The target is a methylated-DNA--[protein]-cysteine S-methyltransferase from Aurantimonadaceae: MVETFFLERQRTPIGQLVLLTDADDRLRVADWVDYEVRMHRRLFLQYGSVAIDARAGRSAAYCAFEAYFAGEVGALSSLPVRMNGTPFQCSVWNELLRIPVGTTITYGELARRIGRPTAFRAVGSANGLNTINIVVPCHRVVGANASLTGYGSGLSRKQWLLDHESGRPTMFG

The starting binder is a nanobody: QLQLVESGGGLVQAGGSMRLSCAASRNINDIFVGWHRQAPGKQRELVAKIFFDGTDYADSVKGRFTISRDNTKNTVYLQMNSLKVEDTAVYYCAAYDPVRRREYWGQGTQVTVSS

Predicted structure:
Amino acid sequence: MVETFFLERQRTPIGQLVLLTDADDRLRVADWVDYEVRMHRRLFLQYGSVAIDARAGRSAAYCAFEAYFAGEVGALSSLPVRMNGTPFQCSVWNELLRIPVGTTITYGELARRIGRPTAFRAVGSANGLNTINIVVPCHRVVGANASLTGYGSGLSRKQWLLDHESGRPTMFG
Amino acid sequence: QLQLVESGGGLVQAGGSMRLSCAASRNINDIFVGWHRQAPGKQRELVAKIFFDGTDYADSVKGRFTISRDNTKNTVYLQMNSLKVEDTAVYYCAAYDPVRRREYWGQGTQVTVSS
Repeated sequence: MVETFFLERQRTPIGQLVLLTDADDRLRVADWVDYEVRMHRRLFLQYGSVAIDARAGRSAAYCAFEAYFAGEVGALSSLPVRMNGTPFQCSVWNELLRIPVGTTITYGELARRIGRPTAFRAVGSANGLNTINIVVPCHRVVGANASLTGYGSGLSRKQWLLDHESGRPTMFG
Repeated sequence: QLQLVESGGGLVQAGGSMRLSCAASRNINDIFVGWHRQAPGKQRELVAKIFFDGTDYADSVKGRFTISRDNTKNTVYLQMNSLKVEDTAVYYCAAYDPVRRREYWGQGTQVTVSS
């Protein structure tokens, strides 16, 4: 049986998001339009062939992103999500969900939390394969001395998201 | 370093159109670029911004102004249609680099809308 996902596109201050939700309104994909090729590749790797239909009305995820970008930076933390990866990938992604908004951890600490303290390179790779941007907060994982590394949607988006979650104003809001 | 150079300003009749250009000295896809304006006696205000494929506009210009980018020329445009006397201002190209947390400003170009 082929799963059906429902497509939405959403304008944000840092680009246009593609959202895919399932019939139970769980978020399955949030990725940037400028990375649409990788989005389809990762979708196929996780789920194989899926049907993609237009969505009537707005998903809970769409509304939560709207609030998040409007300044309610905690609005994403309770969204139901579903990802389908290897046990290692899922352990990384599940641990990412525990990182509070407005905070960061290092790749080394993430590796420690999942019981693999020497596997920070593999953890970094799994972090970069996250298909649910922002809600699964791979942007909150930083290198040693808070260096910006390993963000698959670009360092400028990563820094913007961290600043947004910390309440730092800019000339562009 | 980033340098921004505006062009395309001038005098235009109310109801007319004008296109401003902002040439950047390097690739600008991964930073915010946009337009602010300052009318005589008023504070500088954000008009429009673009970052990757995301755009946003001040309420006063929505539906009349369109921001766009040509990455092959490192240039951002502001298409201004249905111009009003209230749109008279100095228009500044501006950029913000989130990684470096740095603001960049052009020298400004005058737009004058006559009745």

The site spans target residues R11 to Q16, V33 and D34, L148, a helix from L155 to D163, and a loop from R168 to F172. Numbering is sequential along each chain, without an antibody scheme. All structures and changes in binding described here are predictions, not measurements.

## N29R/F52I

What happens when CDR1 gains an arginine and CDR2 trades a ring for isoleucine? Computed binding goes up, and N29R/F52I is carried forward. F52 rests against target R157, whereas I52 only grazes it and target D34. Neither residue at 29 holds a steady contact here. The contacts don't explain the gain, and neither replacement can be credited alone.

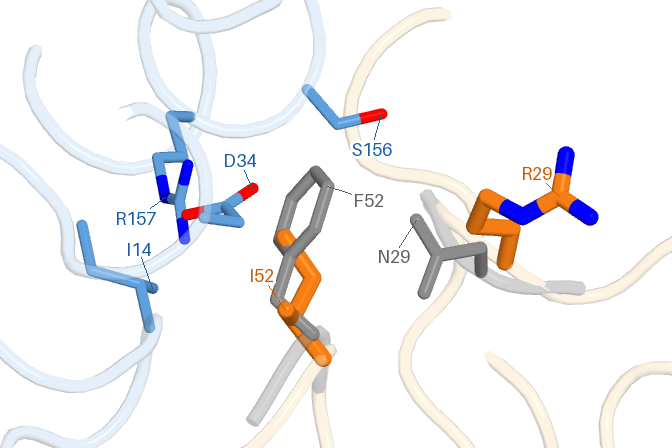
N29R/F52I near target I14, D34, S156 and R157, with old side chains gray, new ones orange and target residues blue. Each close-up shows one of several predicted models, with close polar atoms joined by dashes; the text counts only contacts that most of the models share.

## F32R

Can arginine stand in for phenylalanine in CDR1? F32R brings a large predicted loss. F32 lies against target I14, W160 and F172, and the mutant has no reliable modelled placement. This hydrophobic patch probably favors an aromatic ring over a charge.

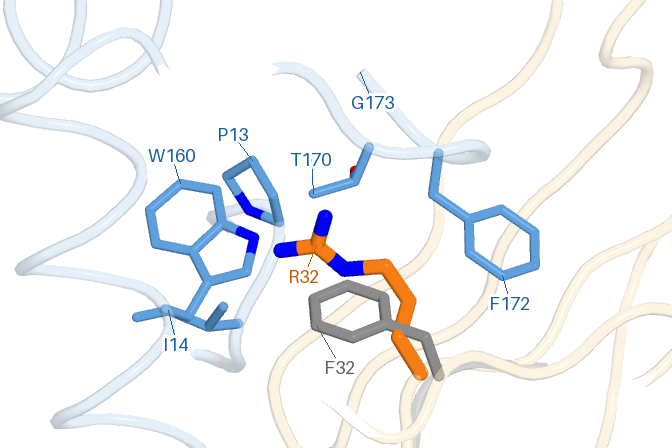
F32R overlaid on the earlier pose, near target I14, W160 and F172.

## E103T

Does threonine suit position 103 in CDR3? E103T is computed to be strongly unfavorable. E103 leans on target M171, but the mutant's position on the target is uncertain, so no new contacts can explain the drop.

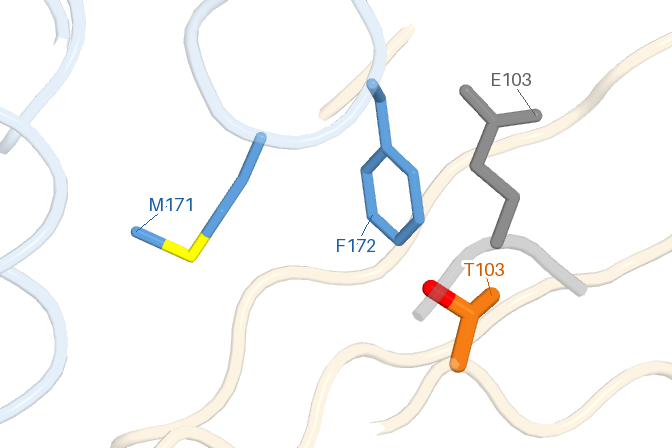
E103T beside target M171 and F172.

## E103N

What about asparagine in the same place? E103N is predicted to be helpful and joins the best design so far. N103 leaves target M171 and just brushes F172. Binder K49 picks up target M171, while binder H36 loses it and binder F32 loses target F172. Threonine also removes the charge, so shape may matter: unlike asparagine, it branches right beside the backbone.

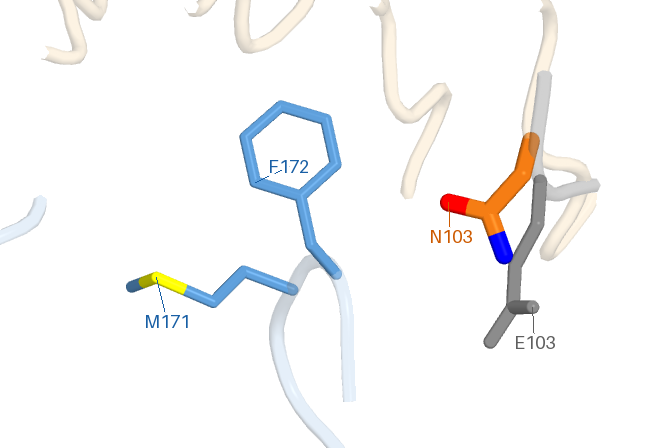
E103N beside target M171 and F172.

## V33W

How does a much larger side chain fare at binder position 33? Computed binding goes down with V33W. Tryptophan, like valine, only skims target F172, and binder V99 loses contact with target S156. The added bulk may disturb neighboring loops.

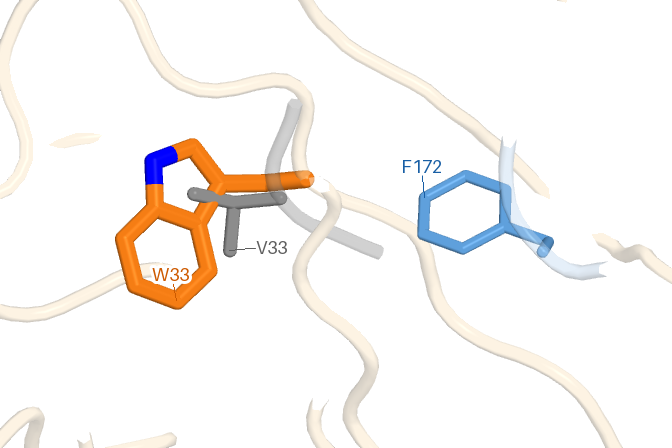
V33W near target F172.

## R101F

Can an aromatic ring replace arginine at 101 in CDR3? R101F is predicted to be very harmful. R101 forms a salt bridge with target D163 and lies against target R168 despite their like charges. Phenylalanine cannot keep that bridge, which may be why the mutant finds no convincing pose.

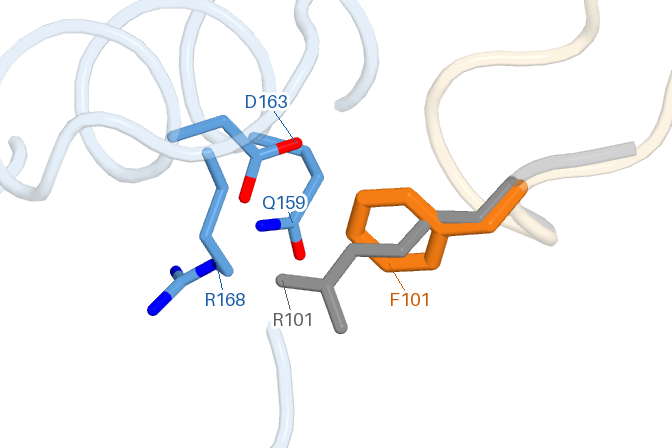
R101F overlaid on the earlier pose, near target Q159, D163 and R168.

## I52K

What does a positive charge do at 52? I52K leaves computed binding about the same, so isoleucine stays. In the best design so far, I52 rests on target D34, which also pairs with binder R29. K52 makes its own salt bridge to D34, but R29's is lost, and the lysine sits against positive target R157. These effects plausibly cancel.

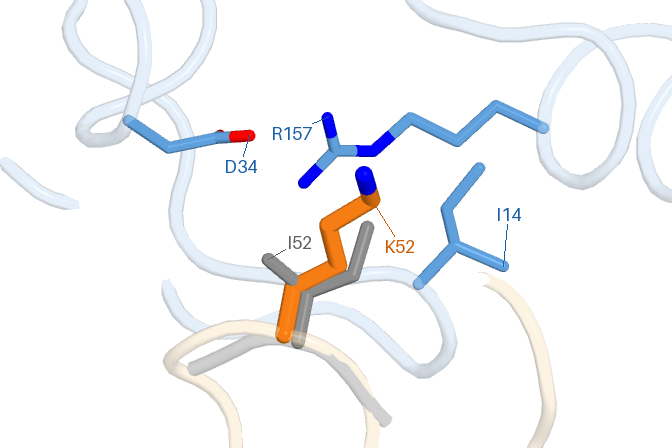
I52K among target I14, D34 and R157.

## R101L

Would an aliphatic side chain serve at 101? Computed binding falls sharply with R101L, and no dependable complex emerges. Leucine can mimic arginine's hydrocarbon stem but offers target D163 and R168 no polar group, suggesting that the tip matters.

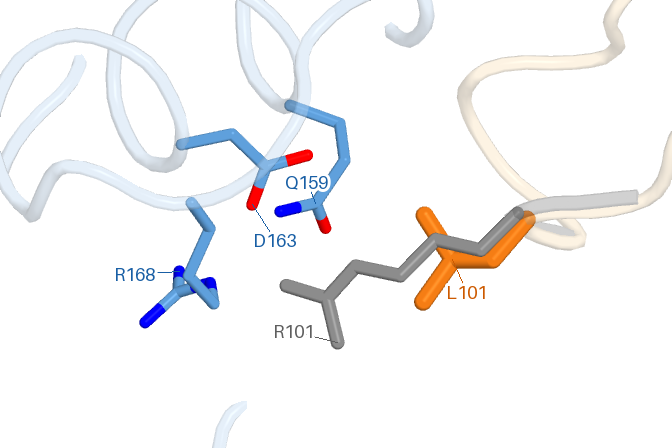
R101L overlaid on the earlier pose, near target Q159, D163 and R168.

## V33A

What if binder position 33 shrinks? V33A gives a predicted loss. Contact with target F172 stays marginal, and although binder F32 regains that ring, binder R29 loses its bridge to target D34. With both larger and smaller residues disfavored, valine may be supporting the shape of CDR1.

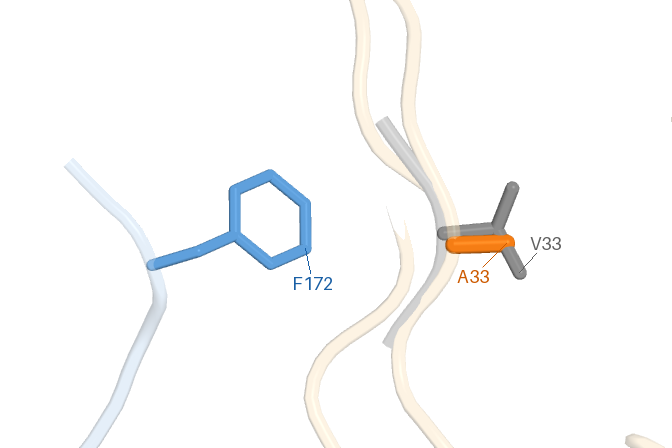
V33A near target F172.

## F32V

Is a small hydrophobic residue enough at 32? F32V is computed to be highly unfavorable. F32 now sits against target W160 and M171, while the mutant cannot be placed reliably. Together with F32R, this suggests a need for the ring's reach and flat face as well as its hydrophobicity.

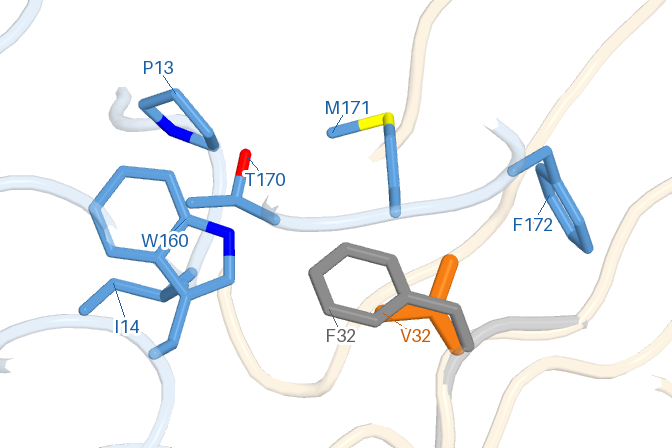
F32V overlaid on the earlier pose, near target I14, W160, M171 and F172.

## R101N

How does a neutral, polar residue do at 101? Computed binding drops with R101N, though less than with phenylalanine or leucine. The salt bridge to target D163 gives way to a hydrogen bond with target R168, and binder K49 shifts from target M171 to F172. The new bond may partly compensate for the missing charge pair.

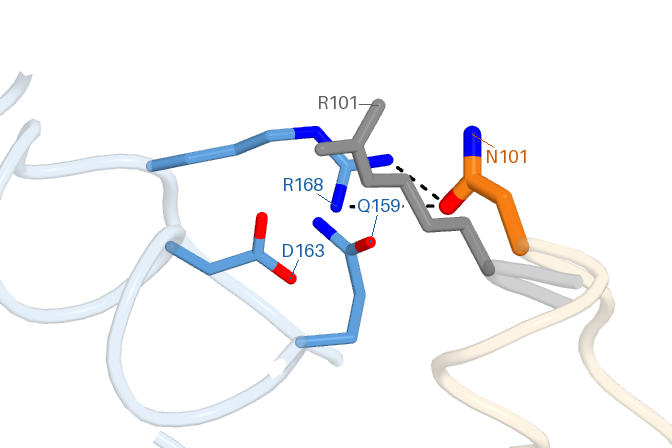
R101N beside target Q159, D163 and R168.

## I52G

Does position 52 need a side chain? I52G is predicted to be harmful. Isoleucine's contact with target D34 disappears, as does binder R29's salt bridge, although binder T55 gains a backbone hydrogen bond to target R11. Glycine probably leaves this edge less filled and CDR2 looser.

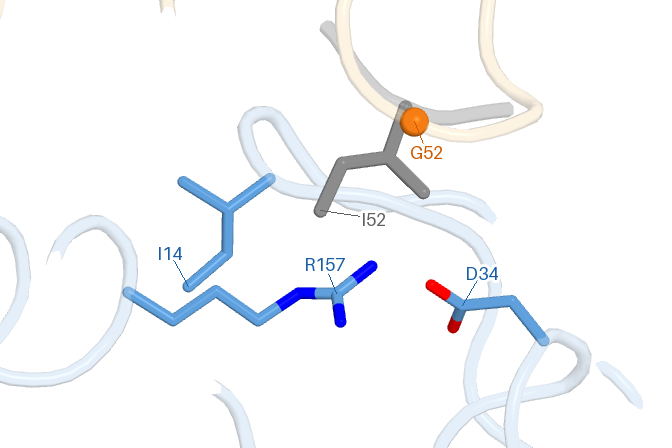
I52G among target I14, D34 and R157.

## R29I/P98K

What follows from removing a positive charge in CDR1 and adding one in CDR3? R29I/P98K produces a large predicted loss, with no trustworthy pose. Beforehand, R29 pairs with target D34, and P98 fits against target S156 and Q159. Losing either the salt bridge or proline's rigidity could be responsible, and this mutant cannot separate them.

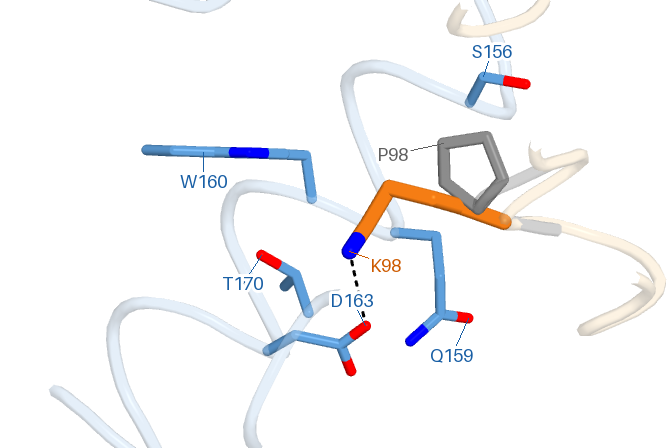
P98K near target S156, Q159, W160 and D163.

## A94E

Can the base of CDR3 take a glutamate? A94E is computed to be unfavorable. Both residues touch target F172, but binder H36 loses its contact with that ring as binder K49 gains one. A carboxylate is probably costly to shield from water beside such a nonpolar group.

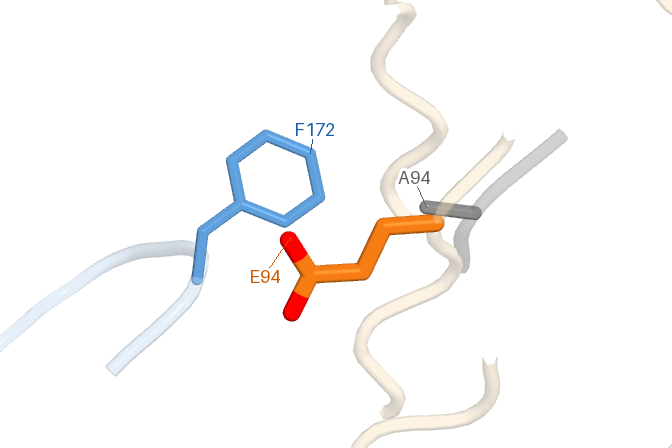
A94E beside target F172.

## V99H

How does histidine compare with valine at 99 in CDR3? V99H lowers computed binding. Valine nestles against target L148, L155 and S156, while histidine keeps only L155. A compact, nonpolar side chain seems a closer match for the two leucines.

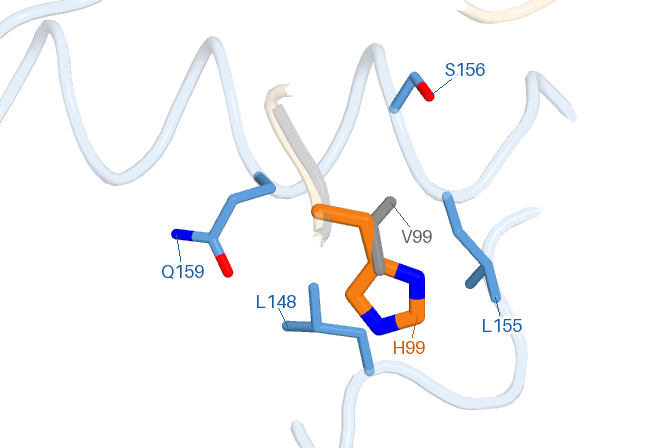
V99H among target L148, L155, S156 and Q159.

## G54S

What does a small hydroxyl side chain do at 54 in CDR2? G54S yields a predicted gain and is kept in the best design so far. Glycine hardly reaches target G15, whereas serine settles against it and hydrogen bonds to the backbone of target T12. Serine appears small enough to fit this loop while supplying a polar partner.

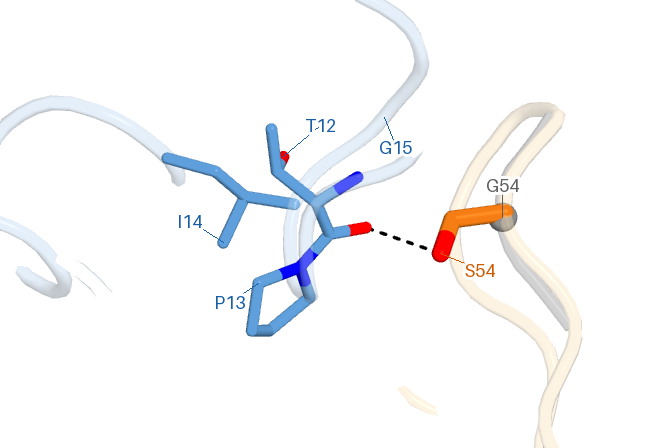
G54S beside target T12, P13, I14 and G15.

## Y96T

Can threonine take over from tyrosine in CDR3? Computed binding goes down steeply with Y96T. Y96 spans target T170, M171 and F172, while T96 merely brushes the last two. Binder F32 and H36 gain contacts, but binder K49, D53 and S54 lose theirs with target M171, Q16 and G15, respectively. The broad ring likely helps seat the whole nanobody.

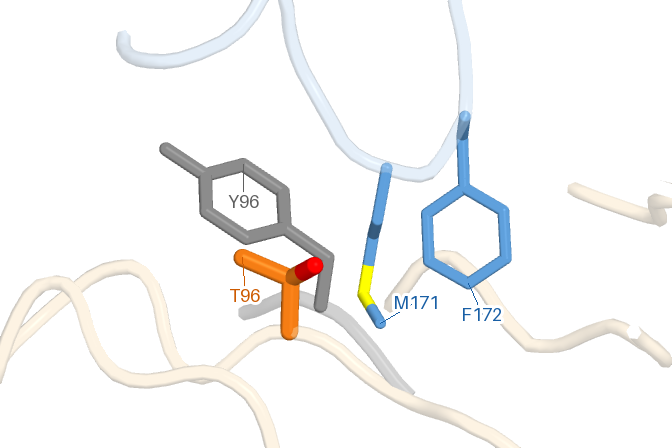
Y96T near target M171 and F172, with the earlier binder overlaid on the new pose.

## G34Q/R101K

What comes of pairing glutamine at binder position 34 with lysine at 101? G34Q/R101K is predicted to be harmful. Q34 meets target F172 more fully than glycine does, but binder H36 and L46 lose that ring. K101 keeps the bridge to target D163 but no longer lies against target R168. Crowding by glutamine or the loss of arginine's flat tip could each contribute.

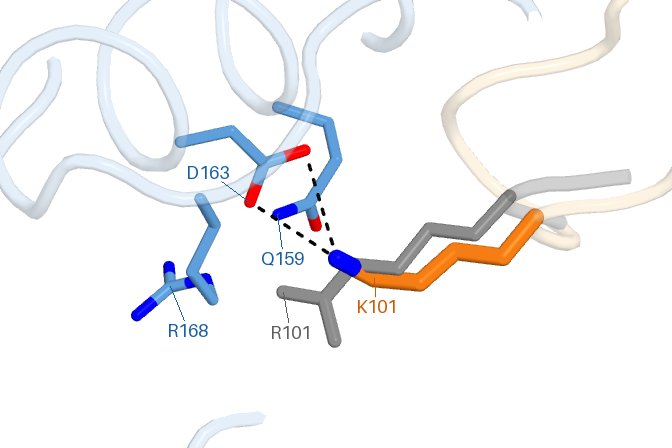
R101K beside target Q159, D163 and R168.

## The final design

The best design overall carries N29R/F52I/G54S/E103N, and its computed binding is far above that of the start: QLQLVESGGGLVQAGGSMRLSCAASRNIRDIFVGWHRQAPGKQRELVAKIFIDSTDYADSVKGRFTISRDNTKNTVYLQMNSLKVEDTAVYYCAAYDPVRRRNYWGQGTQVTVSS

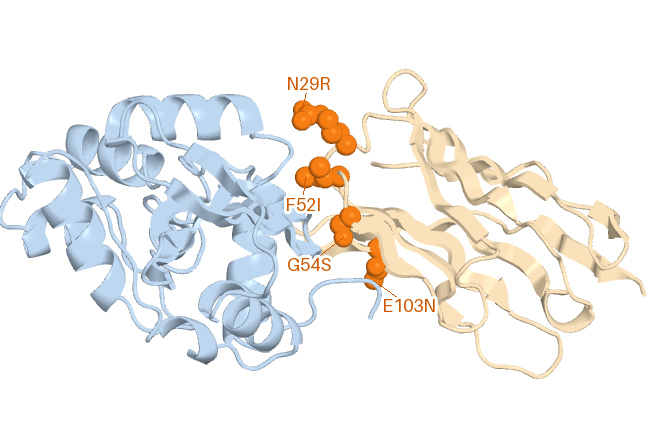
The final complex, with the target pale blue, the binder pale orange and side chains that differ from the start as orange spheres.

## What this target wants

The predictions favor aromatic rings at binder positions 32 and 96, covering target W160 and the T170 to F172 stretch. Binder H36, L46 and a small A94 surround target F172. Along the target helix, binder D30, F51, P98 and a compact V99 gather around S156. Arginine is the preferred residue tried at 101, where it pairs with target D163.

In CDR2, the predictions favor serine at 54, which joins binder D53 in hydrogen bonding to the target's backbone. Position 52 accepts isoleucine or lysine beside target D34. Valine at binder 33 and asparagine at 103 are preferred despite making little contact, perhaps for their effect on loop shape.

For predicted binding, the costliest single replacements remove the ring at 32 or 96, make 101 hydrophobic, or put threonine at 103. Tryptophan or alanine at 33, glycine at 52, glutamate at 94 and histidine at 99 are also best avoided.